# Mutations at the interface of a nanobody and a DinB-like protein

The target was a DinB-like domain-containing protein from Phycisphaerae.

Target sequence: MPDTAAPSAMTLVAPTRFMIDYAMMLVHDIDESRWSDRCGSTINHPAFVLGHTAYYAGVCMQMLGSDIELTDTDEARYRHGVECTDDAGSYPDKATSIATFTERLTAAADFMESLDESAFAASSSETFFADRFPTMGGVATFMFIGHIMFHMGQISAWRRVAGMGPAS

Starting nanobody (VHH), numbered sequentially along the chain: EVQLVESGGGVVQPGGSLRLSCAASGFPFYLFAMSWVRQAPGKGPEWVSRINPEGTTTYYADSVKGRFTISRDNSKNTLYLQMNSLRPEDTALYYCARWNVRRKRYDSSSQGTLVTVSS

Co-folded model of the target and the binder:
Amino acid sequence: MPDTAAPSAMTLVAPTRFMIDYAMMLVHDIDESRWSDRCGSTINHPAFVLGHTAYYAGVCMQMLGSDIELTDTDEARYRHGVECTDDAGSYPDKATSIATFTERLTAAADFMESLDESAFAASSSETFFADRFPTMGGVATFMFIGHIMFHMGQISAWRRVAGMGPAS
Amino acid sequence: EVQLVESGGGVVQPGGSLRLSCAASGFPFYLFAMSWVRQAPGKGPEWVSRINPEGTTTYYADSVKGRFTISRDNSKNTLYLQMNSLRPEDTALYYCARWNVRRKRYDSSSQGTLVTVSS
């Protein structure tokens, strides 16, 4: 009999892995001296963006039932509503930011690949997203794809403000 | 790590009141619904109450409805259970808990806080 397992798991895994490549395309040529610099703008800088998206990928893994550990330091630094600052001492350096982001998104993709279809069909009623997305599949789509891509767009805009060209 | 630490239990006479607290850390508390679950001696776990992440919608087991009130303070990462008109049947270990979608069970501490209602 054909397997009726949800295509949504397969739908999310590949784009999540691709976000790593996409982020590297955007950041590989950014100098360390600019990593935590908003360049006179209000746009989030690359250190904040990579840390923030890695943090919320971990939050979504927790919403899906992972035992992944998240620190109170990262929550205070990256939670919704926290202002991005130019203080380089408040953020990891470029190499650490990239390693954390890559490791987190790899872990998220691997975790989703390991989940049973029922995890994505489950009600979102235990999460903040209950009024917007009826299922955990919808939550995961937003948190792993929409949210990360939105923030990749911030790096693209930051590059223009920093006087860099578009990524190639 | 996820930590849930309960307090406020004790011994109380029937008809009395207690307020339980639960301190949460290691996850973004404000994004998760939270529950109270209790376990009477020699019995299995019984769900008591749930509150949505925003604190605006609450649910109760029929056995406690009208007597217990769940609430939360997201600025303090703290969950509460106000228990009024206590009965001997309410004697149990009380745990605050977060539902685990993957494991289909509650994540809670192993400790709980003991409430004893002695007639």

The structures and binding effects described here are plausible, but all were computed and none was measured.

## The CDR3 and CDR1 loops

The first candidate, R102I, came out far behind the starting design in the prediction. Binder R102 had hydrogen-bonded to the backbone of target G65 and lain against G65, F111 and L115. With isoleucine, which is shorter and has no side-chain donor, the complex could not be modelled reliably. Hydrophobic character alone was apparently insufficient here.

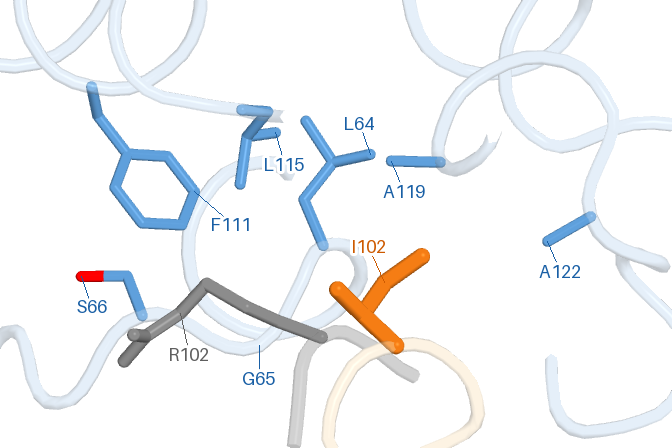
R102I beside target G65, F111 and L115, with the old side chain in gray, the new one in orange and target residues in blue. Only one of the repeated predictions is pictured each time, with dashes for its possible hydrogen bonds; a bond that most other predictions lack is treated as absent in the text.

Y30V also greatly reduced predicted binding. The binder's tyrosine had formed a hydrogen bond with target Y56, and the valine candidate had no dependable placement on the target. A short, branched, nonpolar side chain may have been a poor match for these largely polar surroundings.

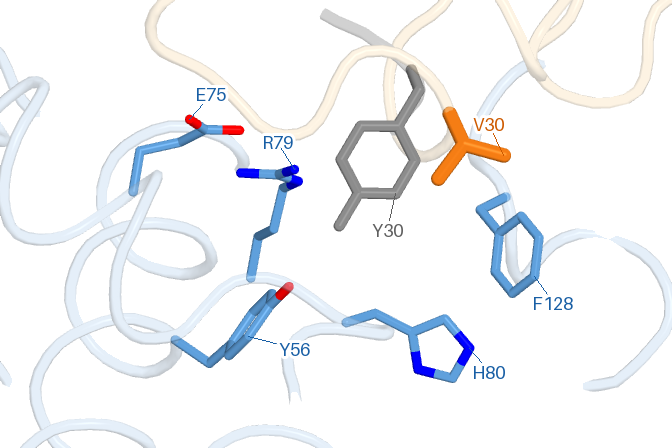
Y30V near target Y56, E75 and R79.

L31V left predicted binding essentially unchanged, so the starting design remained the parent. Valine kept the contact with target M63 and the main-chain hydrogen bond to target F128, but no longer nestled against F128. Hydrogen bonds from binder G26 to target Q62 and from binder R50 to target S125 also disappeared, at no evident cost.

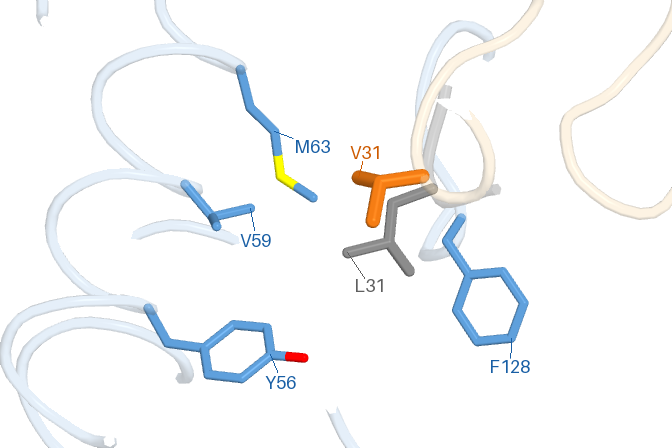
L31V among target Y56, V59, M63 and F128.

With P28A, predicted affinity increased. Alanine preserved the contact with target V59 and added a backbone hydrogen bond to target Q62. Binder E1 exchanged a like-charge contact with target E69 for a backbone hydrogen bond, binder G26 bonded to the main chain of target L70, and binder R102 gained a salt bridge to target D67. Replacing proline frees an amide NH and loosens the backbone, which may have let the loop settle better. This candidate became the parent.

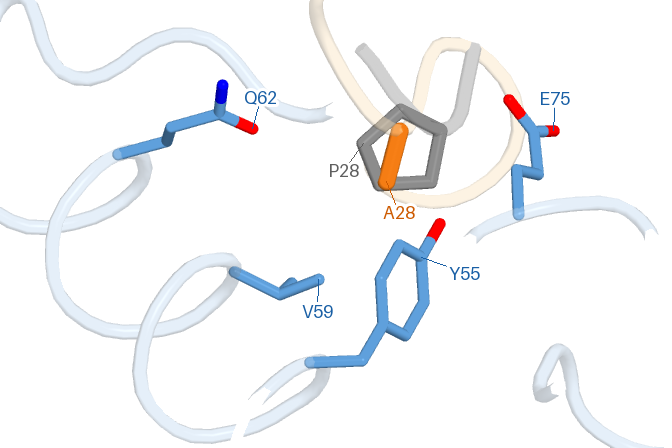
P28A near target Y55, V59 and Q62.

## The target loop at G65 and D67

The N100G candidate was expected to be a much weaker binder than its parent. Binder N100 had rested against target G65 and hydrogen-bonded to its backbone, whereas glycine yielded no convincing complex. Either the missing side-chain amide or added flexibility in CDR3 could have been responsible.

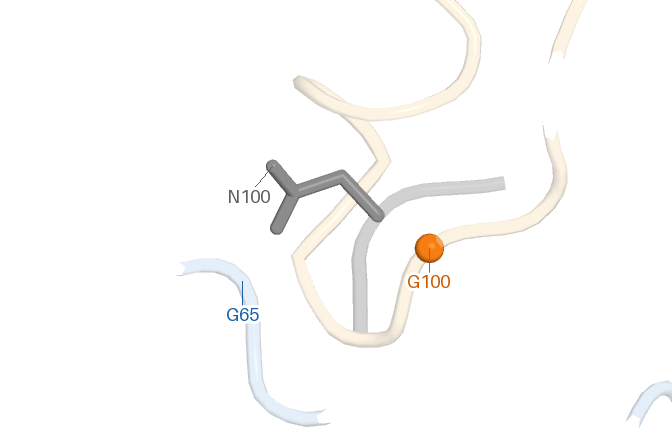
N100G next to target G65.

R103K made no appreciable difference to predicted affinity and was not retained. Lysine maintained the salt bridge to target D67, although binder D107 now lay near that same acidic residue. A positive charge on a long side chain seemed to serve equally well in either form.

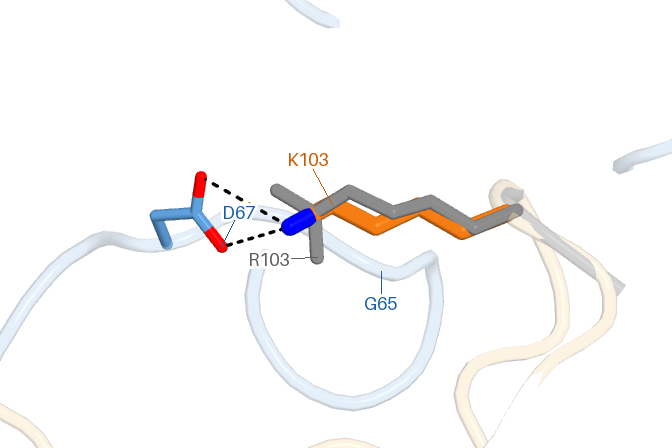
R103K with target G65 and D67.

## The surface around target F128

E54F was expected to hurt binding severely. The parent's glutamate lay against target F128, but placing a second aromatic ring there left the binding mode uncertain. A hydrophobic neighbour evidently did not make this a site for a hydrophobic side chain.

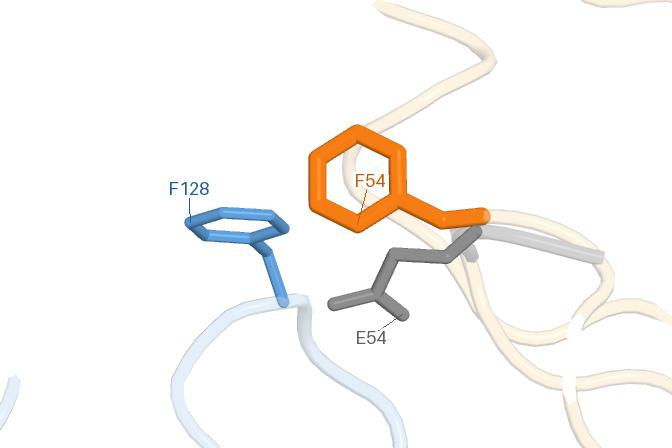
E54F, laid onto the parent's pose, beside target F128.

L31M came out ahead in the prediction. Methionine retained leucine's contacts with target M63 and F128, including the main-chain hydrogen bond, and also reached target V59 and F129. Next door, binder Y30 gained a hydrogen bond to target Y55 and contact with target E75. The longer, unbranched side chain probably filled this hydrophobic patch more completely than leucine or valine. P28A+L31M became the parent.

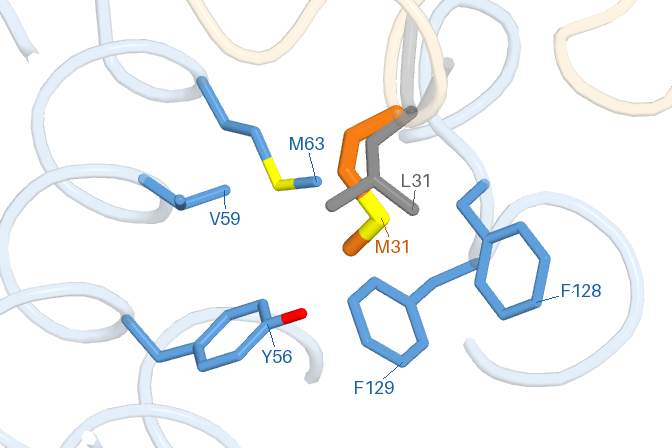
L31M among target V59, M63, F128 and F129.

## CDR1 along the target helices

Predicted binding was about the same with Y30E, which was not carried forward. The tyrosine's hydrogen bonds to target Y55 and Y56 were lost, as was its packing against target E75 and R79. Glutamate sat near the like charge of E75, while binder N77 gained a hydrogen bond to that residue. These contacts did not readily explain the tolerance, but the tyrosine's bonds appeared dispensable in this parent.

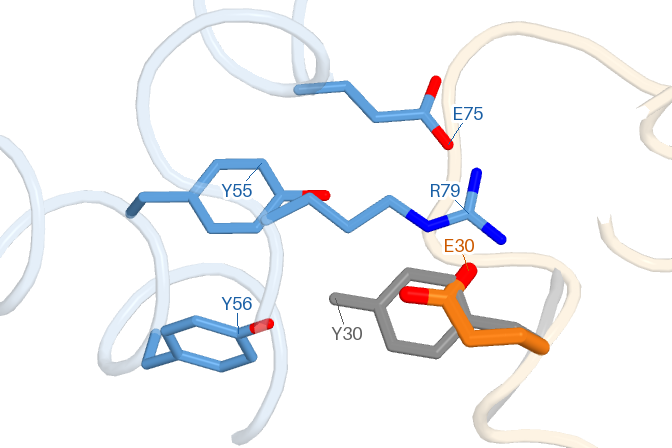
Y30E near target Y55, Y56, E75 and R79.

F32T decreased predicted affinity. The binder's phenyl ring had covered target Q62 and M63, whereas threonine only grazed target E126. Binder V101 also shifted from target L64 toward A119 and M136. The small polar side chain presumably could not replace the ring's broad contact with the helix.

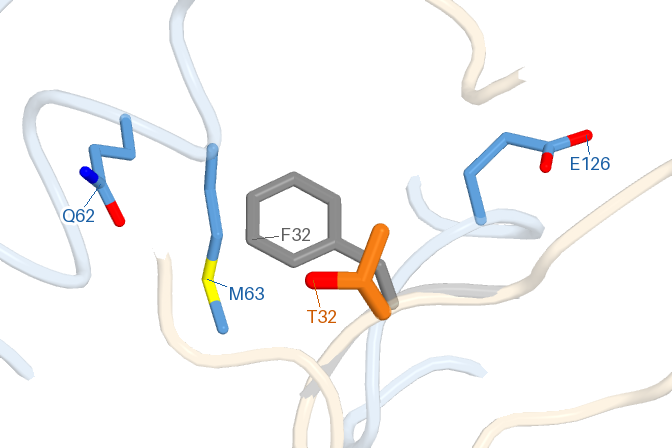
F32T with target Q62, M63 and E126.

F27Y came out level with the parent in the prediction and was set aside. Both rings made only marginal contact with target Q62, L70 and E75, so the added hydroxyl seemed to have little to engage. A new contact between binder Y30 and target H80 brought no clear benefit.

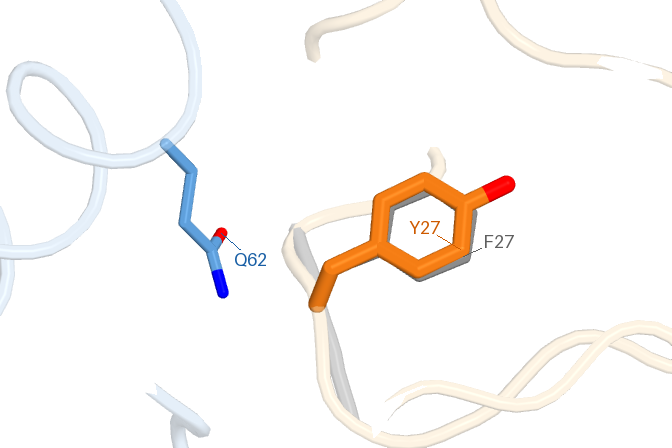
F27Y near target Q62.

F32W was expected to give a weaker binder. Tryptophan still met target Q62 and M63, and binder M31 gained contact with target Y56. However, binder A28 lost its hydrogen bond to Q62, binder Y30 lost its interactions with target Y55 and E75, and binder E1 again approached the like charge of target E69. The larger ring may have displaced the surrounding loop, which, together with F32T, suggested a site sized for phenylalanine.

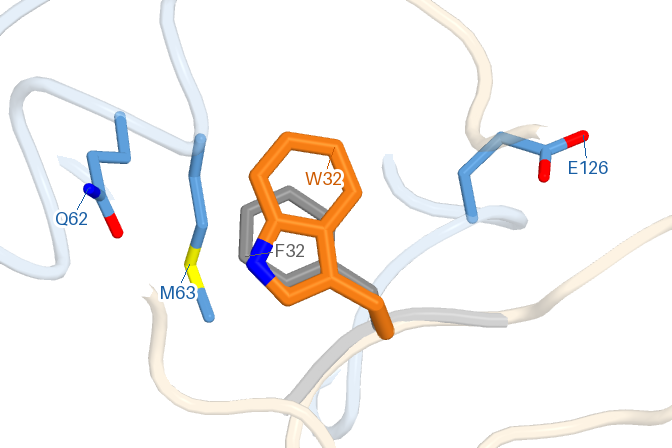
F32W with target Q62, M63 and E126.

With G26A, predicted affinity hardly moved, and the parent was kept. Alanine preserved the backbone hydrogen bonds to target Q62 and L70 and added contact with target E69. This position appeared to act mainly through its backbone, with room for a methyl group.

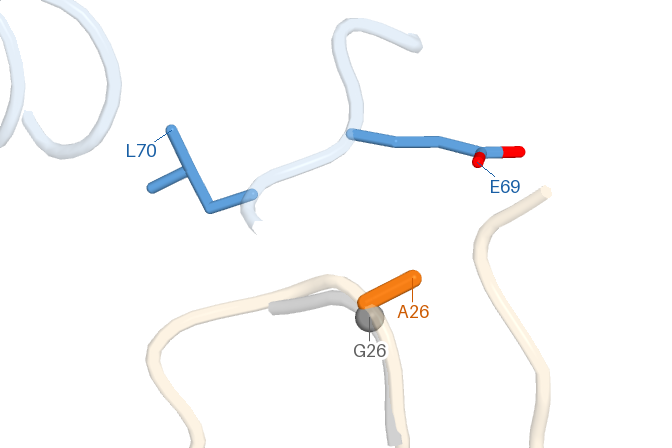
G26A beside target E69 and L70.

F27S reduced predicted binding. Serine, like phenylalanine, only skirted target Q62, L70 and E75, so the interface contacts offered no explanation. Since tyrosine was tolerated, an aromatic ring here may have supported the shape of CDR1 from within the nanobody.

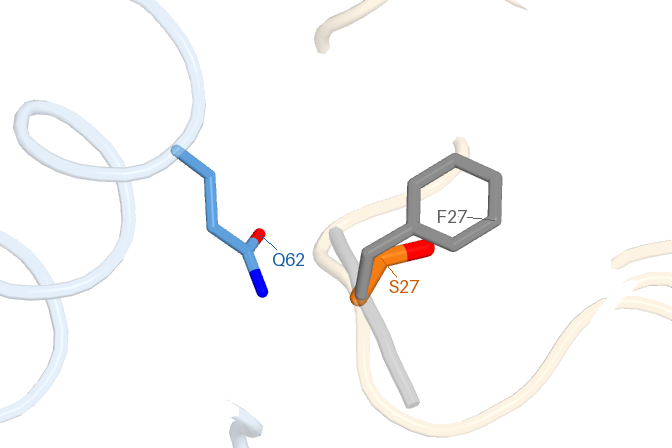
F27S near target Q62.

Y30R was expected neither to help nor to hurt, and was not adopted. Arginine gave up the hydrogen bonds to target Y55 and Y56 and formed a salt bridge with target E75, while lying against the similarly charged target R79. With either charge accepted, position 30 seemed to suit longer side chains with polar ends, although valine had been tested only in an earlier parent.

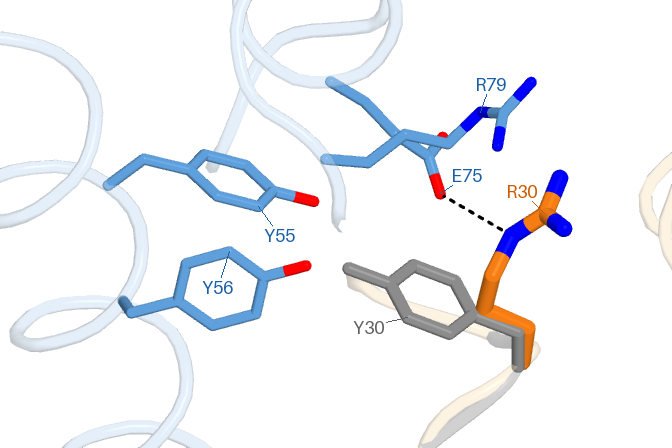
Y30R near target Y55, Y56, E75 and R79.

## CDR2 beside target F128

The E54L candidate fell behind the parent in the prediction. Leucine still touched target F128, but binder Y30 lost its interactions with target Y55 and E75, and binder V101 moved from target L64 to M136. These distant changes hinted at a shift in how the whole nanobody sat.

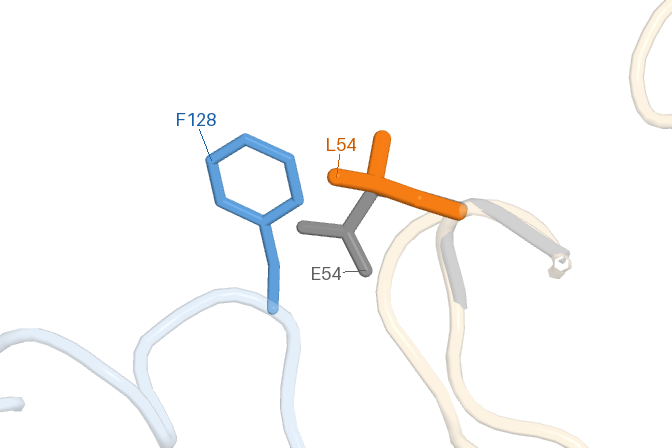
E54L beside target F128.

E54W decreased predicted affinity sharply. Contact with target F128 persisted, leaving the loss unexplained by contacts alone. Every replacement of binder E54 had exchanged a carboxylate for a hydrophobic group, and the aromatic ones fared worst, suggesting that both lost polarity and added bulk were costly.

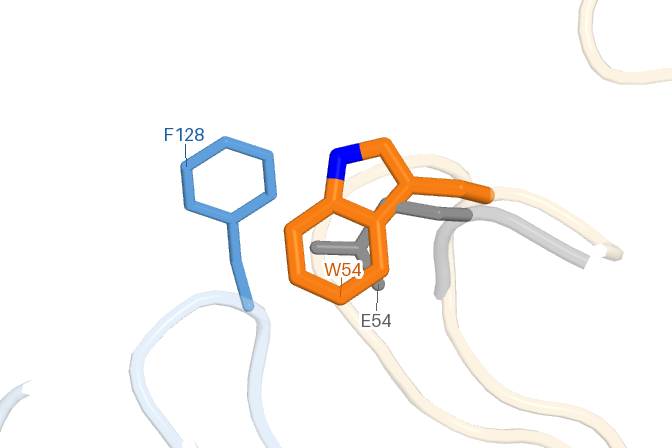
E54W beside target F128.

## The interface as a whole

The best design was P28A+L31M. It came out far ahead of the starting nanobody in the prediction, and its interface was modelled with confidence.

Final sequence: EVQLVESGGGVVQPGGSLRLSCAASGFAFYMFAMSWVRQAPGKGPEWVSRINPEGTTTYYADSVKGRFTISRDNSKNTLYLQMNSLRPEDTALYYCARWNVRRKRYDSSSQGTLVTVSS

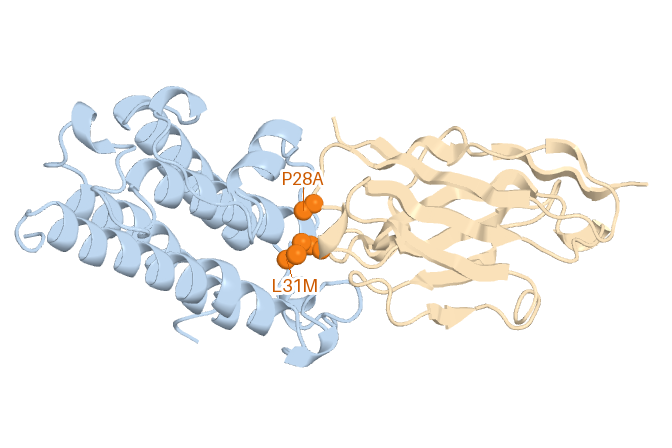
The final complex, with the target in pale blue, the binder in pale orange and the side chains changed by P28A+L31M as orange spheres.

In the binder's CDR1, the predictions favored alanine over proline at 28, a flexible methionine at 31 to span target V59, M63, F128 and F129, and phenylalanine at 32 against target Q62 and M63. Binder position 27 was best kept aromatic, while 26 accepted glycine or alanine and 30 accepted tyrosine, glutamate or arginine.

In CDR3, they favored asparagine at 100 and arginine at 102, both bonding to the backbone of target G65, with either arginine or lysine at 103 facing target D67. In CDR2, glutamate was preferred at 54. Binder A33, R50 and W99 surrounded target E126 in the model, but their importance was not tested.

The changes to avoid, as predicted, were removing the hydrogen-bonding side chains at binder positions 100 and 102, placing valine at 30 or serine at 27, shrinking or enlarging the side chain at 32, and making 54 hydrophobic.